Side-chain substitutions in a minibinder against ribosomal protein uL22c

The starting design was a helical minibinder of 73 residues, modelled with its first and third helices against uL22c, a protein of the large subunit of the chloroplast ribosome in flowering plants (Mesangiospermae). All structures here were predicted, and every verdict on binding was computed from them rather than measured.

Target sequence: MIKRKNSCSSTEVKVLAQHICMSVFKARRVIDQIRGRSYEETLRILELMPYRASYPILKMVYSAASNASHNMGWDEADLFLSKAEVNGGAIVKKLRPRARGRSFPIKRPTCHITIVLDVI

Starting binder sequence: SMFSMRWILRKIRELRRRYDSEESRRILREAERLMKEAEGKSPSYQQRAVRAMIRLGVRLIRMARAALAKANQ

Here is the predicted structure of the unmutated complex.
Amino acid sequence: MIKRKNSCSSTEVKVLAQHICMSVFKARRVIDQIRGRSYEETLRILELMPYRASYPILKMVYSAASNASHNMGWDEADLFLSKAEVNGGAIVKKLRPRARGRSFPIKRPTCHITIVLDVI
Amino acid sequence: SMFSMRWILRKIRELRRRYDSEESRRILREAERLMKEAEGKSPSYQQRAVRAMIRLGVRLIRMARAALAKANQ
């Protein structure tokens, strides 16, 4: 932090996915498994895990790495997840379909996922 | 859950097929034992088993990556 105060790092690829329709808890249990790991390990861990939340995160990571490789010419083998965070988003209210005797709200949690790829 | 454990076990078997060694076979046996011991147990017990099986799979992923790096020397 001291020597790089106020510098903008251009060696990072930041990906933010907003309004992901899943709870913070479900997203975090996936994100906690991949934080700080290389890109290659991250892909294989995401494919290993049995959680539905792993698929959107896998697509997110894969797309970010492909953009980094295509646009900057970086080797995917040199990429790693320097940051992986999940923050709570808005709660979307939805009314239950009329199959029941009355409508009542259903709360659908959302979250925002931030992933930063860096070069080793 | 039992579905989650079967999923992980399938993935570990796929990884072992690609990287067959004494250690990968031992990892597979340990994963199979964890699933068998968790059969019929509480959801929280099964969640712990799932996490343990994920750790085994990660260990196998790391071994396969290290072996590939050596082969490319």

On binder helix 1, Ser4, Trp7 and Ile8 gathered around Pro50 in a target loop, while Lys11 lay against target Leu48. On helix 3, Ile54, Val58 and Ile61 formed a hydrophobic ridge running from that loop to target Ile45 and Arg44. Farther along, binder Arg65 met target Ser38, Glu40 and Glu41, and binder Arg18 sat near the similarly charged target Arg44. Each variant was compared with the baseline, the best design up to that point.

The first variant, S4G, removed the small helix 1 side chain that rested on target Pro50. Predicted binding was sharply reduced, and the binder could not be placed reliably on the target. Glycine offers less surface and makes a helix more flexible, either of which may have mattered in this sequence.

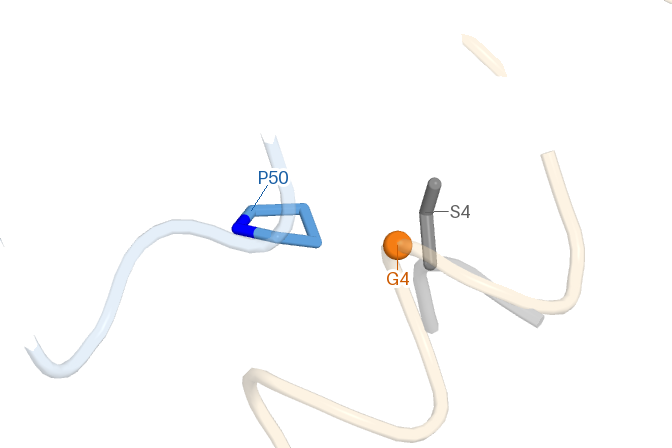
S4G beside target Pro50, overlaid on the baseline pose, with the old side chain in gray, the new residue in orange and the target in blue. These views use one predicted model apiece and draw its polar contacts as dashes; the text follows the consensus of the predictions, so the two can differ.

I8V shortened another binder side chain touching target Pro50, this time by one carbon. The variant came out far behind in the prediction, with no dependable pose. The starting interface may have had too little margin to absorb even a small loss of packing.

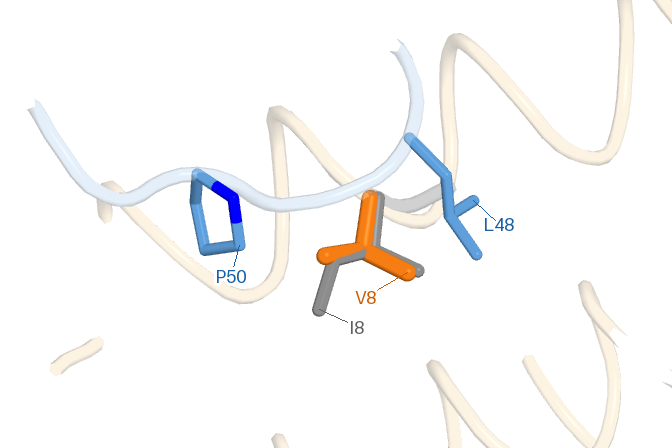
I8V on the baseline pose, with target Leu48 and Pro50.

I61Q put a polar amide on helix 3, where isoleucine had lain against target Arg44 and Ile45. The modelled interface deteriorated severely, leaving no trustworthy contacts to inspect. An amide is plausibly a poor partner for an isoleucine and the hydrocarbon stem of an arginine.

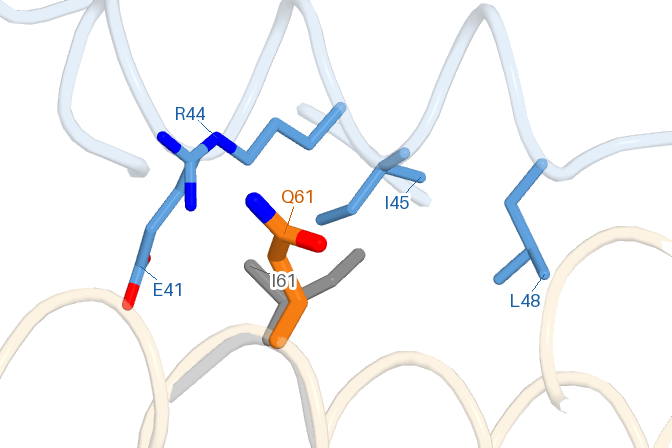
I61Q on the baseline pose, among target Glu41, Arg44, Ile45 and Leu48.

G57S added a small polar side chain to helix 3 at a glycine that only grazed target Leu48. The predicted effect was strongly negative, and the binder's position became uncertain. The absence of a side chain may have been what let the helix approach closely.

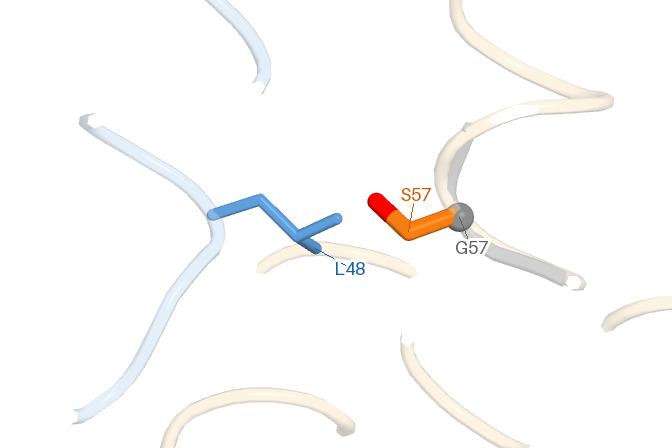
G57S on the baseline pose, next to target Leu48.

V58P+R65A changed two residues of helix 3. Val58 had contacted target Ile45, and Arg65 had made a hydrogen bond to target Ser38 and salt bridges to Glu40 and Glu41. Predicted binding fell steeply, and no convincing complex emerged. Proline disrupts helical hydrogen bonding, which made it a natural suspect, but the pair did not separate the two effects.

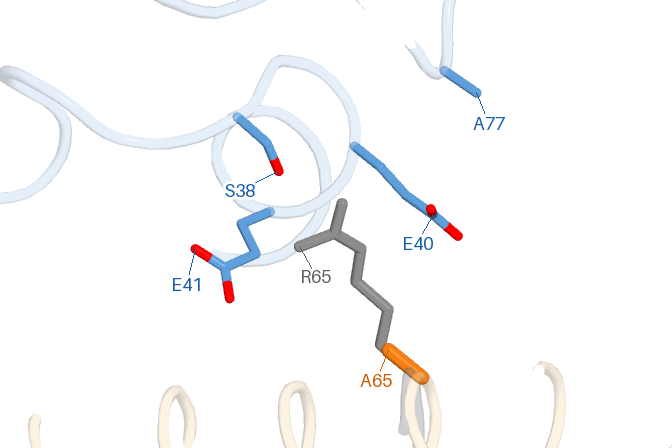
R65A on the baseline pose, facing target Ser38, Glu40 and Glu41.

V50L+I61R enlarged binder Val50, which brushed target Pro50 and Tyr51, and put a charge in place of the isoleucine on target Arg44 and Ile45. This pair finished far behind in the prediction, without a settled pose. Repulsion from target Arg44 was one possible cause, and crowding at the loop another.

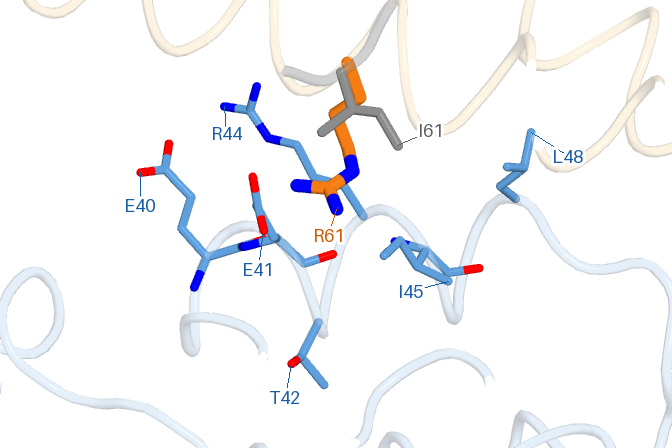
I61R on the baseline pose, with nearby target residues including Glu41, Arg44, Ile45 and Leu48.

W7R replaced the binder tryptophan that leaned on target Pro50 and hydrogen-bonded to the backbone of target Leu48. Predicted binding was greatly reduced, and no new contacts could be assigned with confidence. Arginine can donate hydrogen bonds, but it probably could not reproduce the fit of a broad aromatic ring against proline.

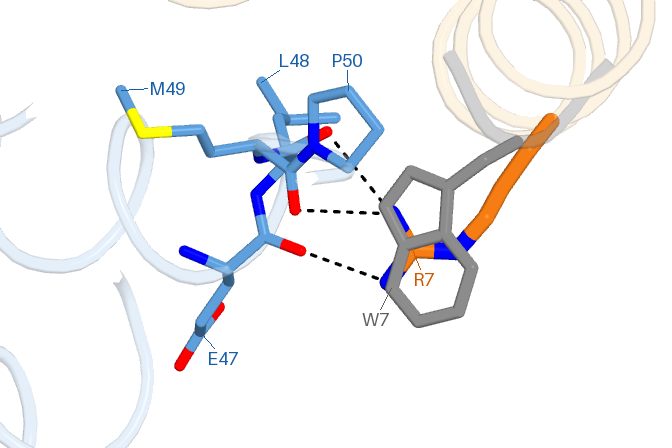
W7R with target Glu47, Leu48, Met49 and Pro50.

K11N+V50I altered the binder lysine lying along target Leu48 and the valine at the edge of target Pro50 and Tyr51. The modelled interface deteriorated badly and had no clear arrangement. Asparagine lacks lysine's long hydrocarbon stem, and isoleucine needs more room than valine, so either could have been responsible.

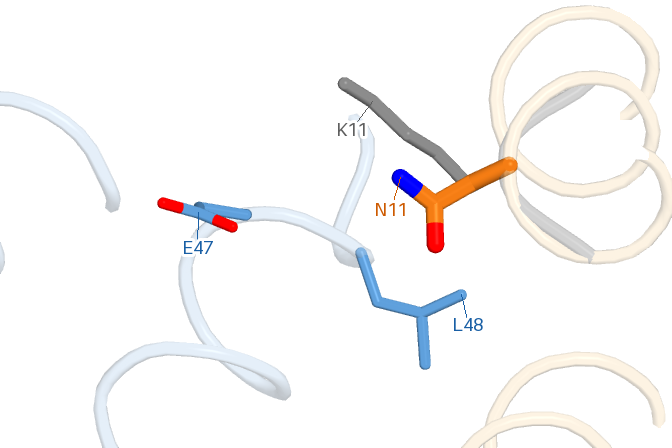
K11N on the baseline pose, near target Glu47 and Leu48.

W7M set a flexible hydrophobic chain where the binder's indole ring had met target Pro50 and the Leu48 backbone. The predicted effect was again strongly negative, with no reliable placement. Taken with W7R, this suggested that the site favored a flat ring and a hydrogen bond donor in the same side chain.

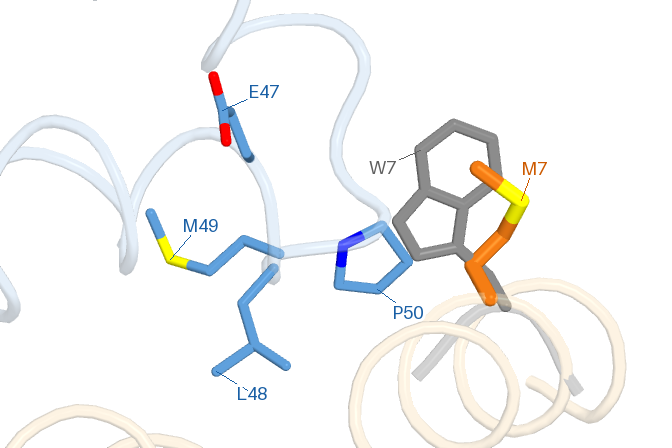
W7M on the baseline pose, alongside target Glu47 through Pro50.

V58I added one carbon to the binder residue resting on target Ile45. The variant fell far behind in the prediction, and its docking was uncertain. A tight space could account for this, although the known contacts did not explain so large a loss.

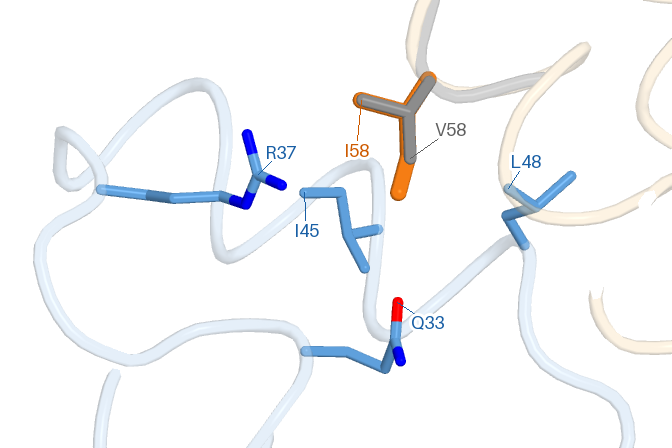
V58I on the baseline pose, with target Gln33, Arg37, Ile45 and Leu48.

S4G+V58M removed the serine side chain at target Pro50 and lengthened the residue on target Ile45. Predicted binding dropped heavily, with no credible pose. Since S4G alone had done likewise on this baseline, little could be learned about the methionine.

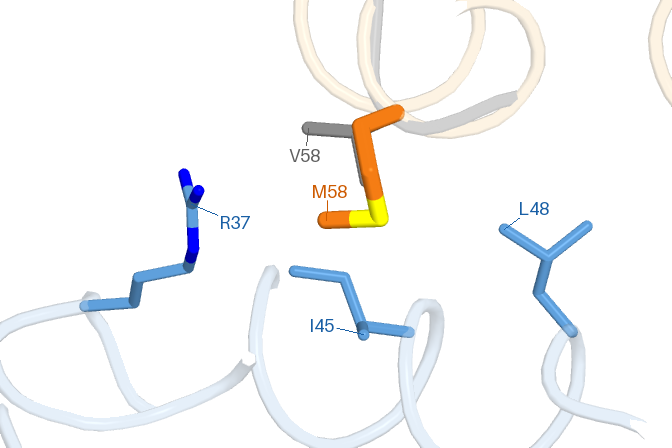
V58M on the baseline pose, near target Arg37, Ile45 and Leu48.

I54Y introduced an aromatic ring where binder Ile54 had nestled against target Met49, Pro50 and Tyr51. The modelled interface deteriorated greatly, and the binder had no well-defined position. Tyrosine was probably too long and rigid for the space beside this loop.

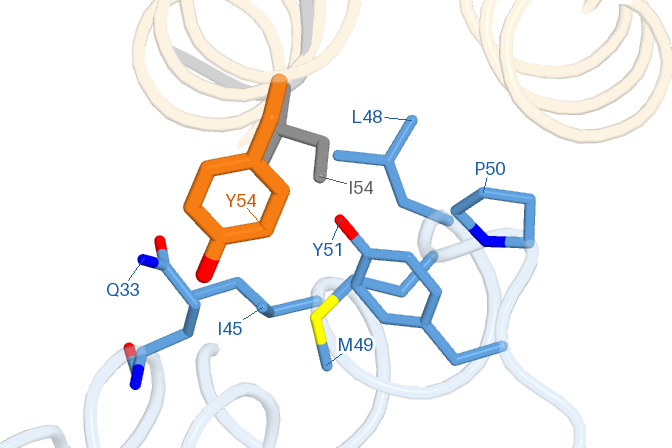
I54Y on the baseline pose, with surrounding target residues including Met49, Pro50 and Tyr51.

I61M exchanged the branched side chain on target Arg44 and Ile45 for an unbranched one of similar size. It came out far behind in the prediction and gave no dependable contacts. As both glutamine and methionine fared poorly, isoleucine's shape seemed to matter in addition to its hydrophobicity.

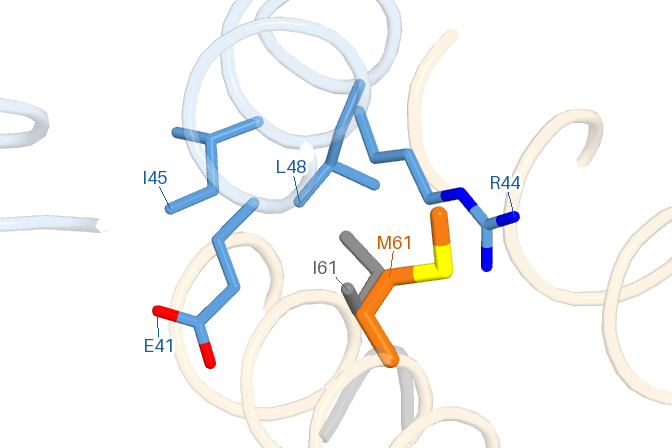
I61M on the baseline pose, among target Glu41, Arg44, Ile45 and Leu48.

L68E placed an acid near the end of helix 3, where leucine had made no consistent contact with the target. Predicted binding was greatly improved, and this variant became the baseline. Binder Glu68 formed a salt bridge with target Arg44, despite lying near the negatively charged target Glu40. Binder Ile61 now also reached target Leu48, and binder Arg18 was no longer close to target Arg44. The new charge pair likely anchored this end of the helix, outweighing any repulsion between the acids.

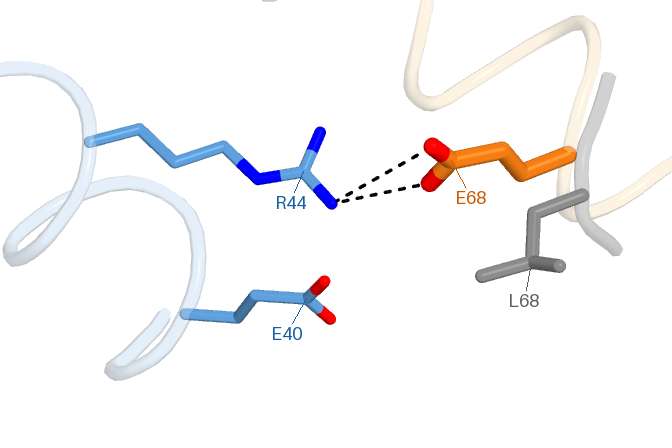
L68E with target Glu40 and Arg44.

S4G+I8V, made with Glu68 in place, trimmed two helix 1 residues that touched target Pro50. The pair came out ahead in the prediction and was carried forward into the baseline. Val8 still rested on the proline, while Gly4 only skimmed it. Binder Trp7 gained a hydrogen bond to the backbone of target Met49, and binder Arg65 regained a salt bridge to target Glu40. Each substitution alone had been very damaging in the starting design. Perhaps smaller residues let helix 1 settle differently once Glu68 secured the other end, but the effect of pairing them could not be separated from that of the new background.

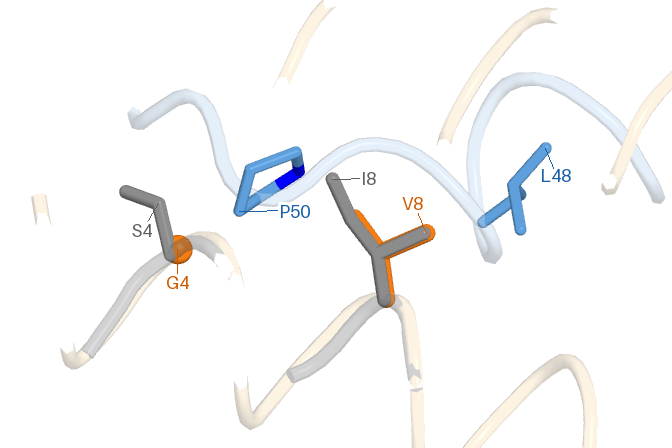
S4G+I8V with target Leu48 and Pro50.

G57Y+R65Q put a large ring at the glycine beside target Leu48 and neutralized the arginine that engaged target Ser38, Glu40 and Glu41. The predicted effect was strongly negative, and no convincing complex remained. Crowding at binder position 57 would agree with G57S, though a contribution from the glutamine could not be excluded.

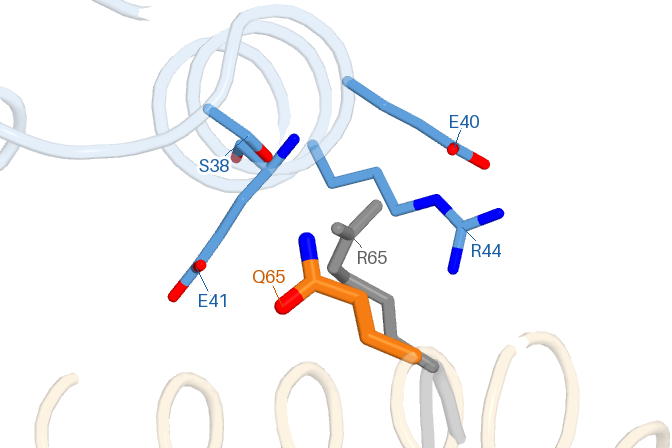
R65Q on the baseline pose, facing target Ser38, Glu40, Glu41 and Arg44.

V50Y enlarged the binder valine that by now sat against target Pro50. Predicted binding was much reduced, with the pose left in doubt. As with I54Y, there may have been too little room for a ring beside the target loop.

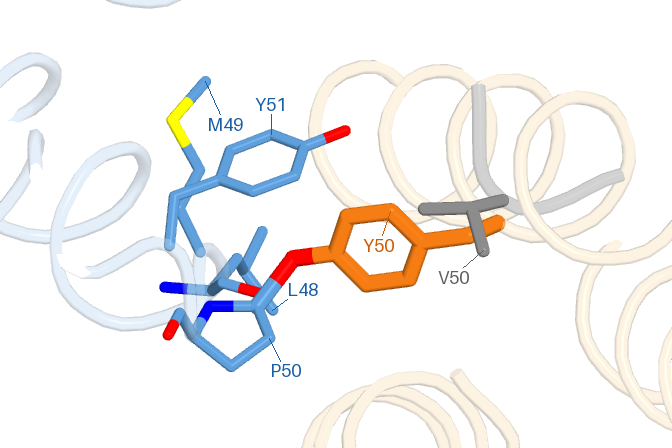
V50Y with target Leu48, Met49, Pro50 and Tyr51.

G4I+E68Y added bulk at the glycine skimming target Pro50 and replaced the glutamate paired with target Arg44. The modelled interface deteriorated sharply, and the binder could not be positioned reliably. Tyrosine cannot form the salt bridge, which offered a likely explanation, but isoleucine might also have crowded the loop.

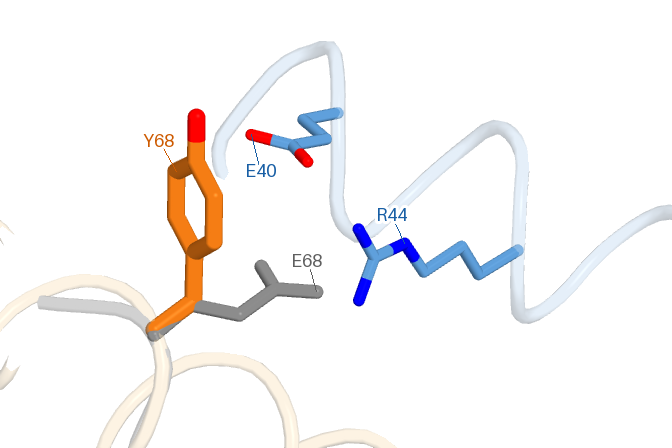
E68Y on the baseline pose, near target Glu40 and Arg44.

R65V put a short hydrophobic residue in place of the arginine that hydrogen-bonded to target Ser38, lay against Glu40 and Glu41, and formed a salt bridge with Glu40. Predicted binding was essentially unchanged, and the baseline kept its arginine. Val65 contacted target Glu41 and Arg44, while a salt bridge between binder Arg62 and target Glu41 disappeared. The new packing may have compensated, or these polar contacts may have been worth little in competition with water.

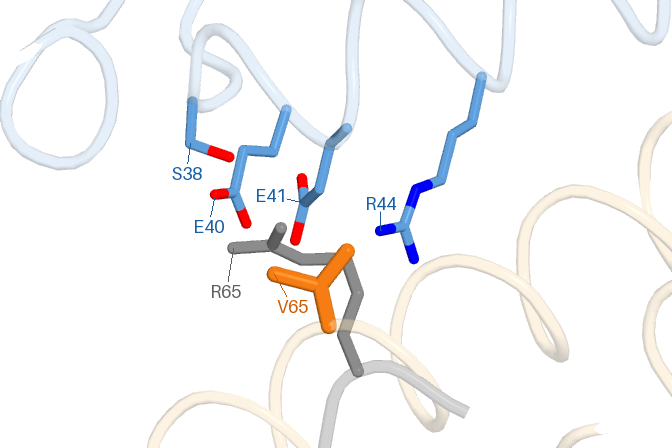
R65V with target Ser38, Glu40, Glu41 and Arg44.

The best design overall was S4G+I8V+L68E, which had a confidently modelled interface and stood far ahead of the start in predicted binding.

Final binder sequence: SMFGMRWVLRKIRELRRRYDSEESRRILREAERLMKEAEGKSPSYQQRAVRAMIRLGVRLIRMARAAEAKANQ

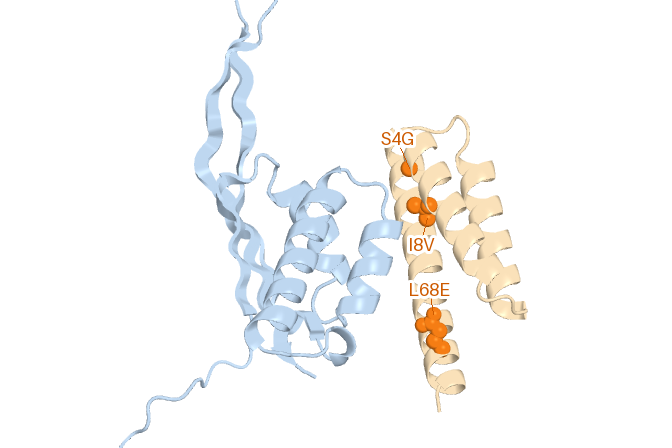
The whole final complex, with the target in pale blue, the binder in pale orange and the side chains that differ from the start as orange spheres.

Against this target, the predictions favored a closely fitted hydrophobic surface with a charge pair at one end. On binder helix 1, that meant tryptophan at position 7, covering target Pro50 and hydrogen-bonding to the backbone of target Glu47, Leu48 and Met49. Binder Lys11 lay on target Leu48, though it was never changed alone. Small residues at positions 4 and 8 were favored when introduced together alongside Glu68, but not singly in the starting design.

On helix 3, the predictions favored compact branched side chains: Val50 and Ile54 at the target loop, Val58 on target Ile45, and Ile61 across target Arg44, Ile45 and Leu48, with glycine retained at position 57. An acid at position 68, facing target Arg44, gave the largest predicted gain, whereas position 65 accepted either arginine or valine. The changes to avoid were replacing Trp7, adding a side chain at position 57, placing tyrosine at 50 or 54, and reshaping 58 or 61, even with another hydrophobic residue.